# Side-chain replacements in a minibinder against a winged helix-turn-helix protein

The target was a bacterial winged helix-turn-helix domain-containing protein.

Target sequence: MLRDKIGEVAGKIWQVLGKKGEISLAQLPKVIDEKSDLAYQGLGWLAHEGKVFYTTKDKKHFVALTTPEQDIYKTIN

Starting minibinder sequence: MEEIIKEVKEELKKIGVDVSKINIDVDLAKQFRFSSTELLNFILGAVFAYVPKDKQKEVVQAVKDVIRRNQ

Predicted complex (target, then binder):
Amino acid sequence: MLRDKIGEVAGKIWQVLGKKGEISLAQLPKVIDEKSDLAYQGLGWLAHEGKVFYTTKDKKHFVALTTPEQDIYKTIN
Amino acid sequence: MEEIIKEVKEELKKIGVDVSKINIDVDLAKQFRFSSTELLNFILGAVFAYVPKDKQKEVVQAVKDVIRRNQ
Repeated sequence: MLRDKIGEVAGKIWQVLGKKGEISLAQLPKVIDEKSDLAYQGLGWLAHEGKVFYTTKDKKHFVALTTPEQDIYKTIN
Repeated sequence: MEEIIKEVKEELKKIGVDVSKINIDVDLAKQFRFSSTELLNFILGAVFAYVPKDKQKEVVQAVKDVIRRNQ
């Protein structure tokens, strides 16, 4: 089901963010090895859950886990 | 961008989707200057948790239409 696939991709993004700290939004599909449509759908899923925050460095945009989510990642891993 | 998000919620209400818990991240959408396709997919990811399976195609079309008419 489409909803199940989006949730799986959101979980993949969550895991990669926990490991890497942050991902460039422009490179998100490549970094997580997913098609662009699914990558941004997964990001939308995480964002609606309030699990990510955003930074801008030299006009480039990055996404990272919020502090509570990063703490959860470290506890599990 | 706030107008697009408002119109998306209005269209979803017309379809019968409960929008009270939908959170579309306005700040991200404003800052990142998504292409129309990226914006569509970001919004779909944000709303699909609340869309019944039998309304998903209708929701996809509604969001596409909102984005298109605001370009």

Nothing here rests on a binding measurement; every structure and outcome was predicted.

## Candidate 1: N41L and G45T

Introducing N41L and G45T was predicted to lower binding sharply against the starting design, which served as the baseline. Both positions lay in the binder's third helix. Asn41 had hydrogen-bonded to target Asp37 and Gln41 and rested against Tyr40, while Gly45 had shared a backbone-to-backbone hydrogen bond with target Trp45.

The variant could not be placed reliably on the target. Leucine lacks asparagine's polar amide, and threonine adds a branched side chain where the backbones ran close, so either replacement could have been responsible.

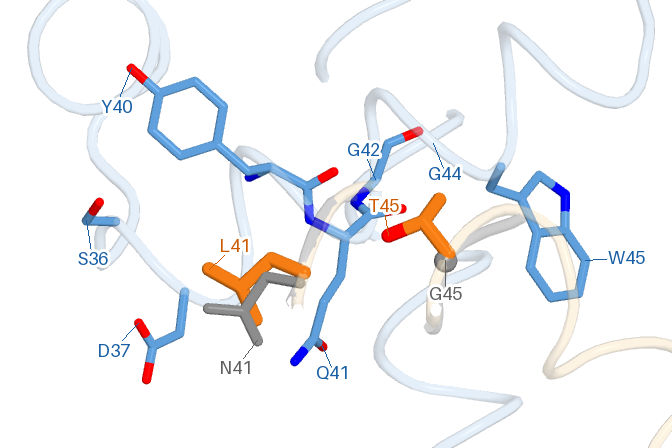
N41L and G45T laid onto the baseline pose near target Asp37, Tyr40, Gln41 and Trp45, with old side chains gray, new ones orange and target residues blue. These views use one predicted model apiece and draw its polar contacts as dashes; the description keeps to bonds found in a majority of the models.

## Candidate 2: A46K

A46K probably impaired binding severely, going by the prediction. Binder Ala46, also in the third helix, had only grazed target Gly44, Trp45 and His48. With lysine there, no trustworthy complex emerged. Light contact does not always mean spare room, and the likely reading was that a long, charged side chain could not fit so near the target helix.

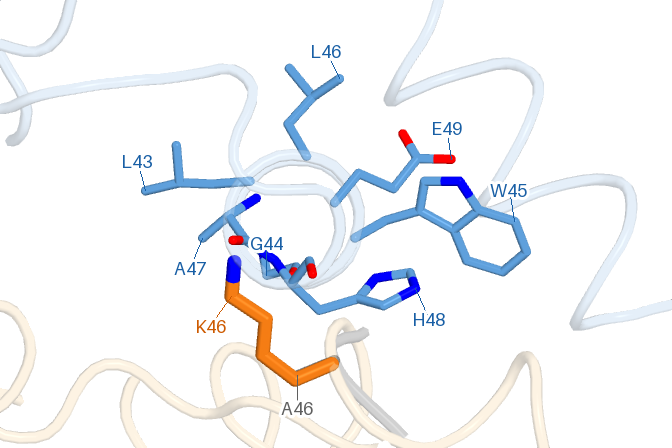
A46K superimposed on the baseline pose beside target Gly44, Trp45, Ala47 and His48.

## Candidate 3: G45W

Put simply, G45W made the modelled binder stick far less tightly than the baseline. Binder Gly45 had come close enough to bond with the backbone of target Trp45, whereas the variant had no convincing bound arrangement. Glycine lets helices approach each other because it has only a hydrogen for a side chain. A bulky indole presumably forced them apart.

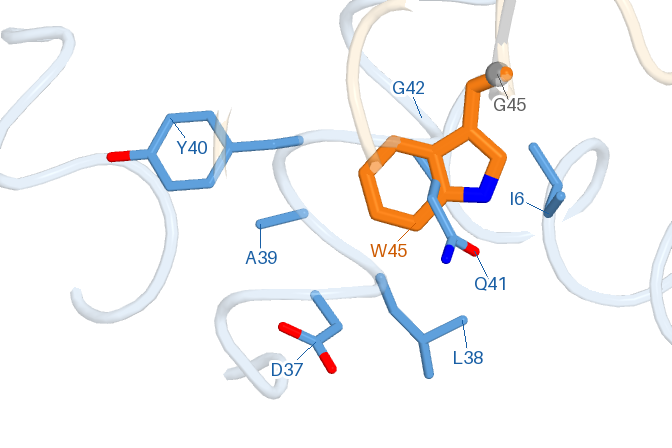
G45W laid onto the baseline pose among target Ile6, Asp37, Tyr40 and Gln41.

## Candidate 4: N41R and F42L

Checked in silico, N41R with F42L looked like a major downgrade. In the baseline's third helix, Asn41 had supplied hydrogen bonds to target Asp37 and Gln41, and Phe42 had covered target Leu43, Gly44 and Ala47.

The new complex was too uncertain to read contacts from. Arginine might have been too long despite the acidic partner nearby, and leucine might have covered the nonpolar patch less fully than a flat ring. Their effects could not be separated.

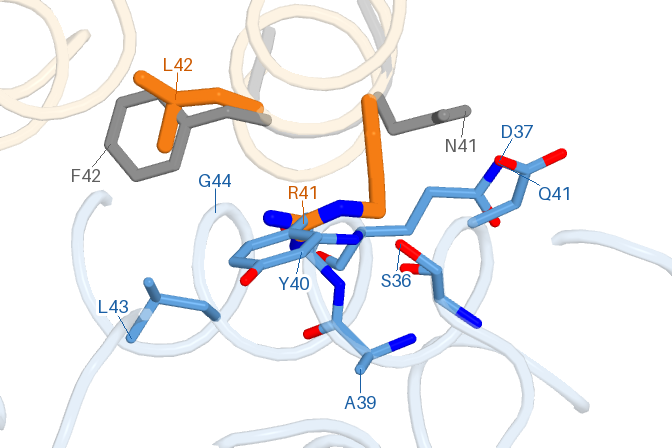
N41R and F42L overlaid on the baseline pose with target Asp37, Tyr40, Gln41, Leu43 and Gly44.

## Candidate 5: N41A

According to the prediction, the N41A variant bound the target worse than the baseline. Alanine still touched target Asp37 and Tyr40, but both hydrogen bonds and the packing against target Gln41 were gone. Elsewhere, binder Asn23 gained a backbone hydrogen bond to target His48, and binder Lys53 lost contact with target Met1. As a single replacement, this suggested that the amide at binder position 41 contributed something a methyl group could not.

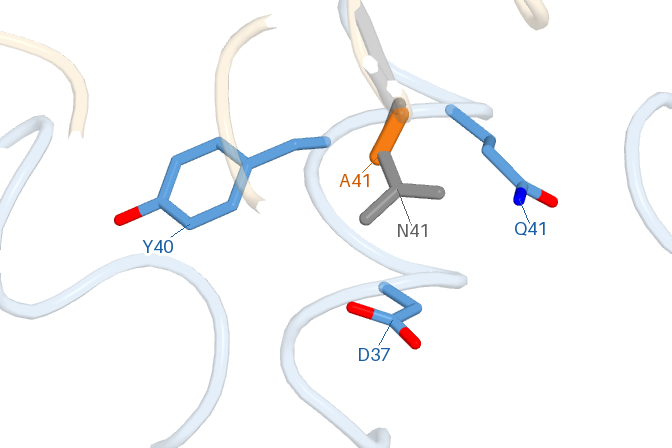
N41A facing target Asp37, Tyr40 and Gln41.

## Candidate 6: L28A and N41Q

L28A and N41Q on the binder left predicted binding about flat versus the baseline. In the second helix, Ala28 still reached target Tyr54, as leucine had. The new glutamine packed against target Asp37, Tyr40 and Gln41 and kept the hydrogen bond to the last of these, though not the one to Asp37. Retaining an amide seemed to preserve much of asparagine's role. With no clear gain, the pair was not kept.

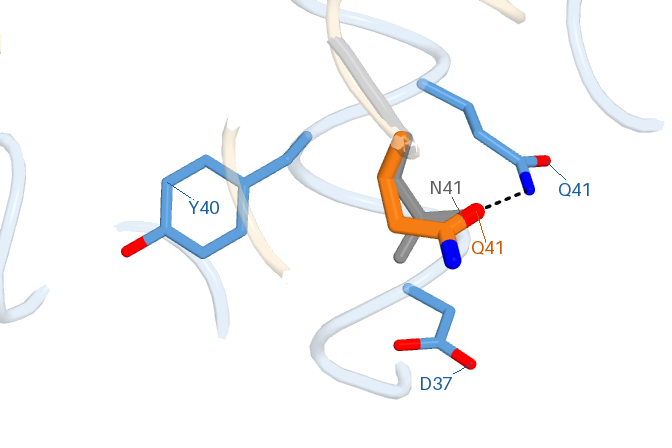
N41Q beside target Asp37, Tyr40 and Gln41.

## Candidate 7: L28A and E38G

Introducing L28A and E38G lowered the computed binding. Binder Ala28 again kept contact with target Tyr54, but Gly38 in the third helix hardly reached target Tyr40, against which glutamate had rested. Binder Phe32 shifted from target Leu25 and His61 to Tyr40. Binder Gln31 picked up target Leu25 and bonded to His61 through its side chain instead of its backbone.

Since L28A had been tolerated in the previous pair, suspicion fell on glycine, which removes packing surface and tends to loosen helices. E38G was not tested alone, however.

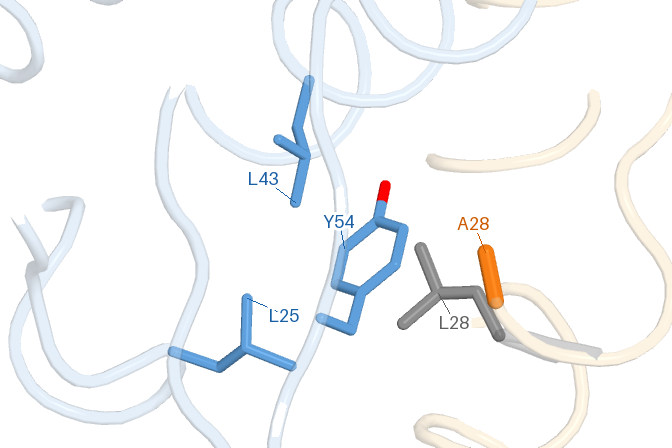
L28A near target Leu25, Leu43 and Tyr54.

## Candidate 8: K53I

K53I probably made no real difference to binding, as modelled. This binder loop position lay against target Met1 with either side chain, plausibly because isoleucine could stand in for lysine's hydrocarbon stem. The backbone bond between binder Gly45 and target Trp45 dropped out without an evident net cost. The baseline kept Lys53.

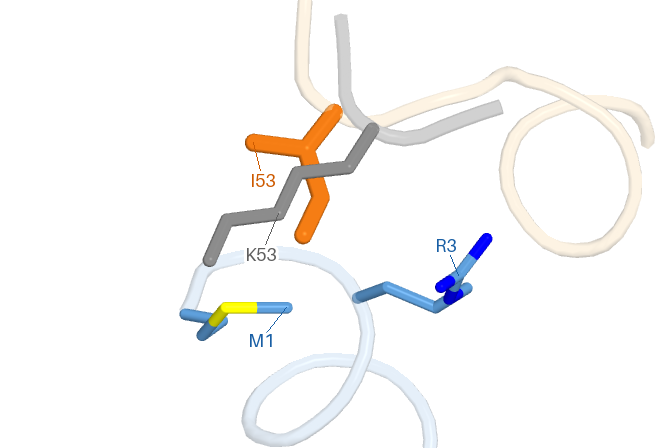
K53I next to target Met1 and Arg3.

## Candidate 9: N41M and F42Y

In short, N41M with F42Y was predicted to make the binder stick much less tightly. No dependable complex remained to compare with binder Asn41's bonds to target Asp37 and Gln41, or Phe42's packing over target Leu43, Gly44 and Ala47. Methionine could not reproduce the amide's bonding, and tyrosine may have pushed a hydroxyl into a nonpolar patch. Either or both could have accounted for the loss.

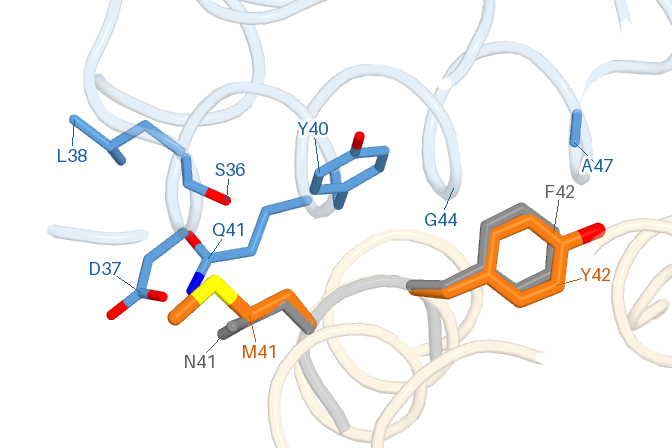
N41M and F42Y laid onto the baseline pose by target Asp37, Tyr40, Gln41, Gly44 and Ala47.

## Candidate 10: N23E

Checked in silico, N23E looked like a wash. Asn23, in a binder loop, had leaned on target His48, and glutamate instead made a hydrogen bond to that residue through its own backbone. Such a bond does not need the carboxylate, which may be why the added charge brought nothing. Asn23 stayed in the baseline.

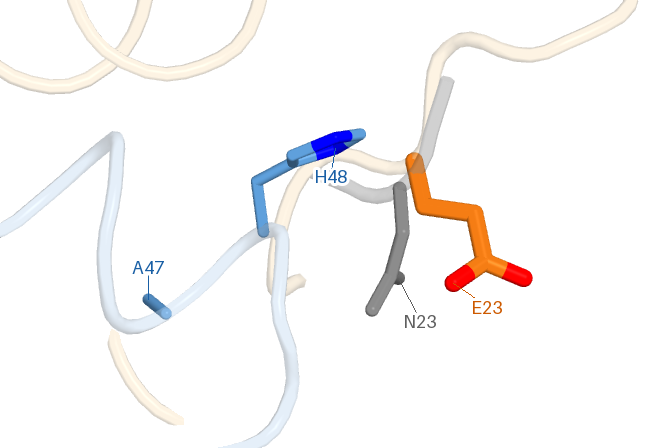
N23E alongside target Ala47 and His48.

## Candidate 11: F32I

According to the prediction, the F32I variant bound about as well as the baseline. Isoleucine in the binder's second helix met target Leu25 and His61 just as phenylalanine had, although neighbouring Gln31 lost its backbone bond to target His61. This patch apparently accepted a branched hydrophobic group as readily as an aromatic ring. The replacement was not carried forward.

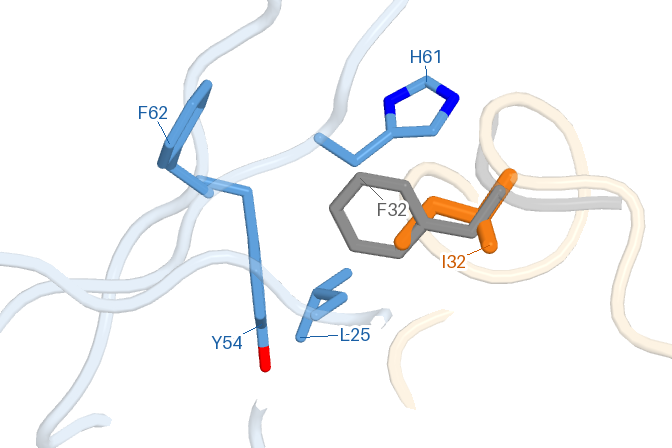
F32I with target Leu25, Tyr54, His61 and Phe62.

## Candidate 12: N41G and A49K

N41G and A49K on the binder sent predicted binding far down versus the baseline. Asn41 had engaged target Asp37, Tyr40 and Gln41, and Ala49, in the loop after the third helix, had sat against target Trp45. The variant's position on the target was uncertain. Glycine removed the amide and may have weakened the helix, while lysine may have crowded the tryptophan, but neither effect was isolated.

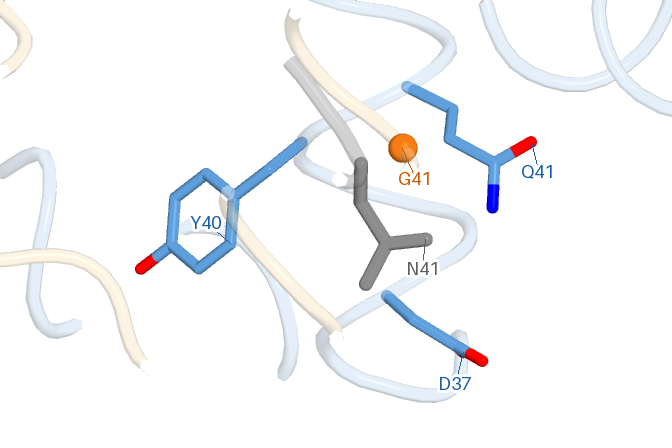
N41G opposite target Asp37, Tyr40 and Gln41.

## Candidate 13: N23R and A46E

Introducing N23R and A46E was expected to lower binding greatly. Binder Arg23 only brushed target His48 and Gly50, where asparagine had packed against His48. Binder Glu46 pressed on target Gly44, Ala47 and His48, making fuller contact than alanine had. Meanwhile, binder Asn41 lost its packing with target Tyr40, and binder Tyr50 lost its hydrogen bond to target His48.

Together with A46K, this hinted that a large, charged residue at position 46 disturbed the fit, though Arg23 could also have contributed.

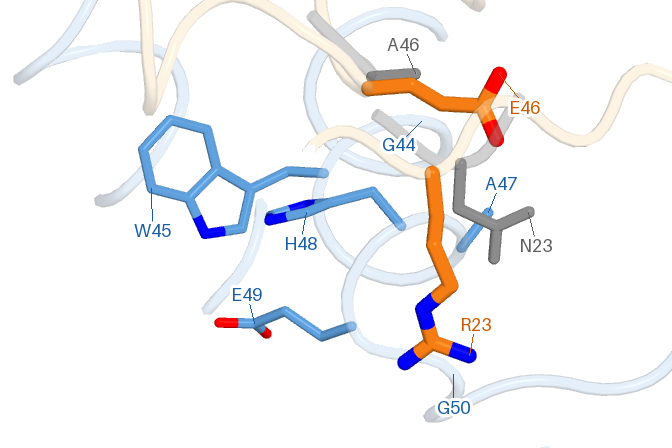
A46E and N23R around target Gly44, Ala47, His48 and Gly50.

## Candidate 14: A46S

A46S probably improved binding, judging by the model, and it became the new baseline. Where alanine had only skimmed target Gly44, Trp45 and His48, serine packed against Gly44 and hydrogen-bonded to its backbone. The gain came despite binder Gln31 losing its backbone bond to target His61.

A glycine leaves the backbone of the target helix unusually accessible. Serine seemed small enough to fit there and polar enough to use it, whereas lysine and glutamate had brought much more bulk and a full charge.

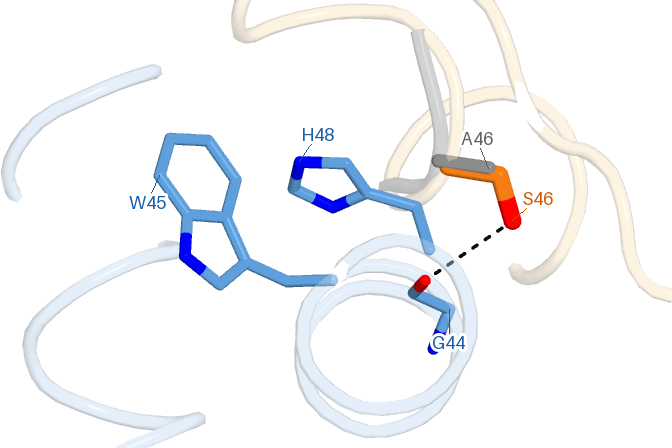
A46S beside target Gly44, Trp45 and His48.

## Candidate 15: Q31I

Put simply, Q31I made the binder stick more tightly in the prediction, and it joined A46S in the baseline. Gln31 in the second helix had been packing against target Tyr54 alone, while isoleucine reached target Leu25, Tyr54 and His61. A branched nonpolar side chain plausibly suited this cluster of a leucine and two rings better than a flexible amide.

The surroundings adjusted too. Binder Asp27 gained contact with target Tyr54, binder Phe32 traded target Leu25 for Tyr40, and binder Phe34 lost its contact with that tyrosine.

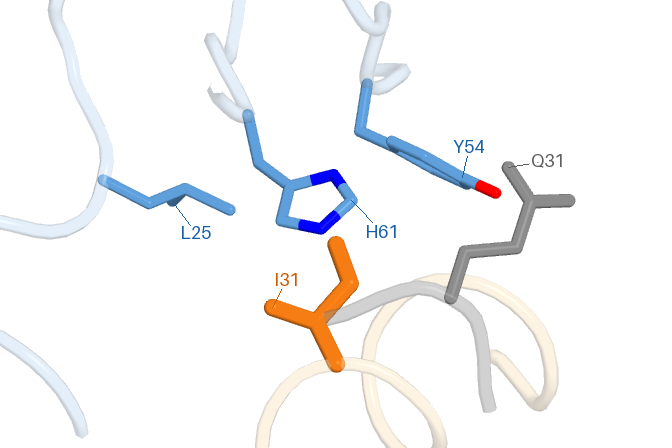
Q31I among target Leu25, Tyr54 and His61.

## Candidate 16: E38N and L40S

Checked in silico, E38N with L40S looked like an upgrade, and both third-helix replacements were carried forward. Binder Asn38 lay against target Tyr40 as glutamate had, and binder position 40 had no persistent target contact as either leucine or serine. Farther along, binder Phe48 gained packing against target Arg3. The local contacts did not explain the improvement, and neither replacement could be credited alone.

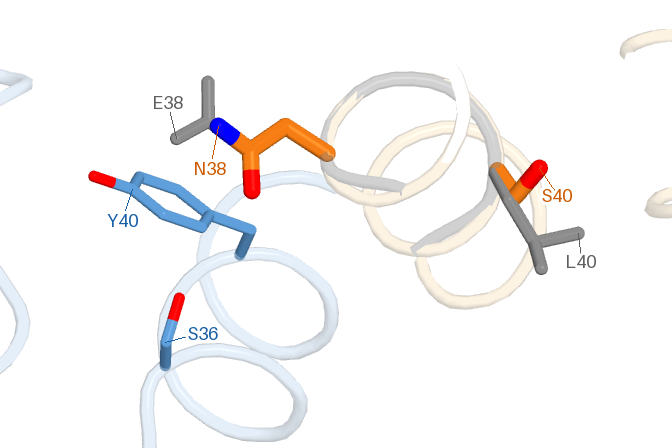
E38N and L40S with target Ser36 and Tyr40.

## Candidate 17: G45F

According to the prediction, the G45F variant bound far worse than the updated baseline. Binder Gly45 had still been sharing its backbone hydrogen bond with target Trp45, and phenylalanine left no credible docked structure. This echoed G45W and supported the inference that the two helices met too closely to admit a ring.

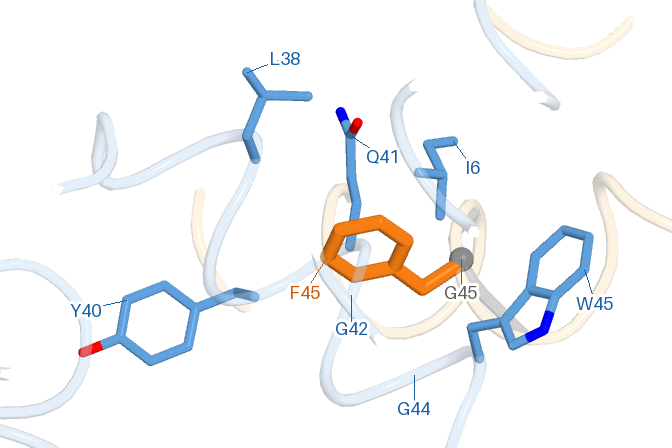
G45F superimposed on the baseline pose near target Ile6, Gln41, Gly44 and Trp45.

## Candidate 18: T37M and A49I

T37M and A49I on the binder brought computed binding down versus the baseline. Met37 in the third helix made only glancing contact with target Asp37, as threonine had. Loop residue Ile49 kept alanine's backbone hydrogen bond to target Arg3 and its packing against target Trp45. These unchanged contacts left the decline unexplained, although crowding by the larger isoleucine was one possibility.

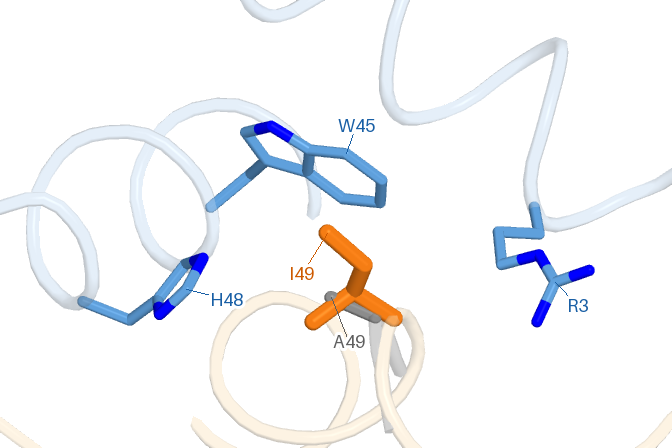
A49I near target Arg3, Trp45 and His48.

## Candidate 19: F42T

Introducing F42T was predicted to lower binding, so the baseline kept phenylalanine. Its ring had spanned target Leu43, Gly44 and Ala47, whereas threonine touched target Tyr40 instead. Binder Asp25 and Leu28 picked up target Ala47 and Leu43, respectively, but binder Phe32 lost target Leu43 and binder Ser46 no longer packed against target Gly44. The neighbours apparently could not make up for the missing ring.

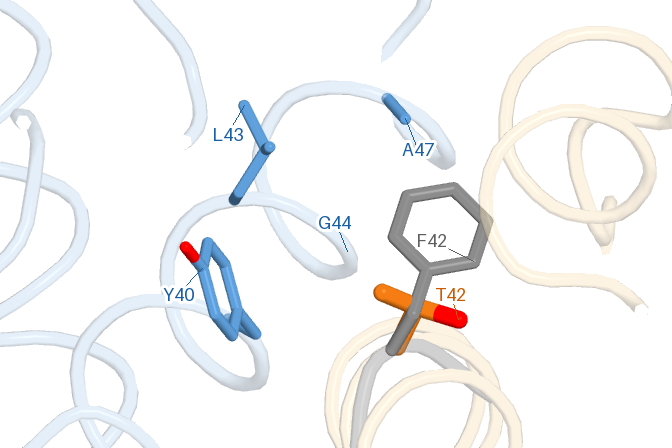
F42T facing target Tyr40, Leu43, Gly44 and Ala47.

## The resulting design: Q31I, E38N, L40S and A46S

The best design overall was candidate 16, which carried Q31I, E38N, L40S and A46S. It was predicted to bind far better than the starting design, and its interface was modelled with confidence.

Final sequence: MEEIIKEVKEELKKIGVDVSKINIDVDLAKIFRFSSTNLSNFILGSVFAYVPKDKQKEVVQAVKDVIRRNQ

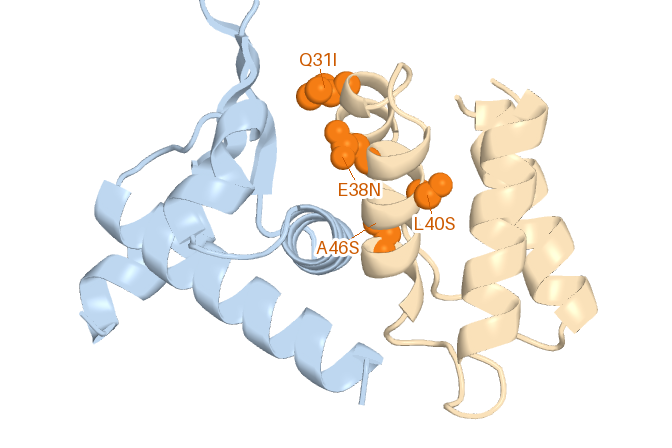
The whole final complex, with the target pale blue, the binder pale orange and the side chains that differ from the start as orange spheres.

## What this target wanted from a binder

The predictions favored a third helix lying very close to the target helix around Gly44 and Trp45. That meant glycine at binder position 45 and serine at 46, whose small side chain bonded to the target backbone. Phenylalanine was preferred at binder position 42, covering target Leu43, Gly44 and Ala47. Binder position 41 did best with an amide: asparagine bonded to target Asp37 and Gln41, and glutamine was tolerated alongside L28A.

On one side of this core, the models favored hydrophobic isoleucine at binder position 31 against target Leu25, Tyr54 and His61, and asparagine at binder position 38 against target Tyr40 when paired with binder Ser40. On the other side, binder Phe48 met target Leu2, Arg3 and Ile6, binder Ala49 met target Trp45, and binder Tyr50 bonded to target His48, although Phe48 and Tyr50 were never varied. N23E, F32I and K53I were each roughly neutral in the starting design, suggesting some freedom at those positions.

The clearest things to avoid, by these predictions, were bulk at binder position 45, a long charged side chain at 46, and loss of the amide at 41 or the ring at 42. Glycine at 38 and larger residues at 49 also looked unfavorable, but they were only seen alongside other replacements.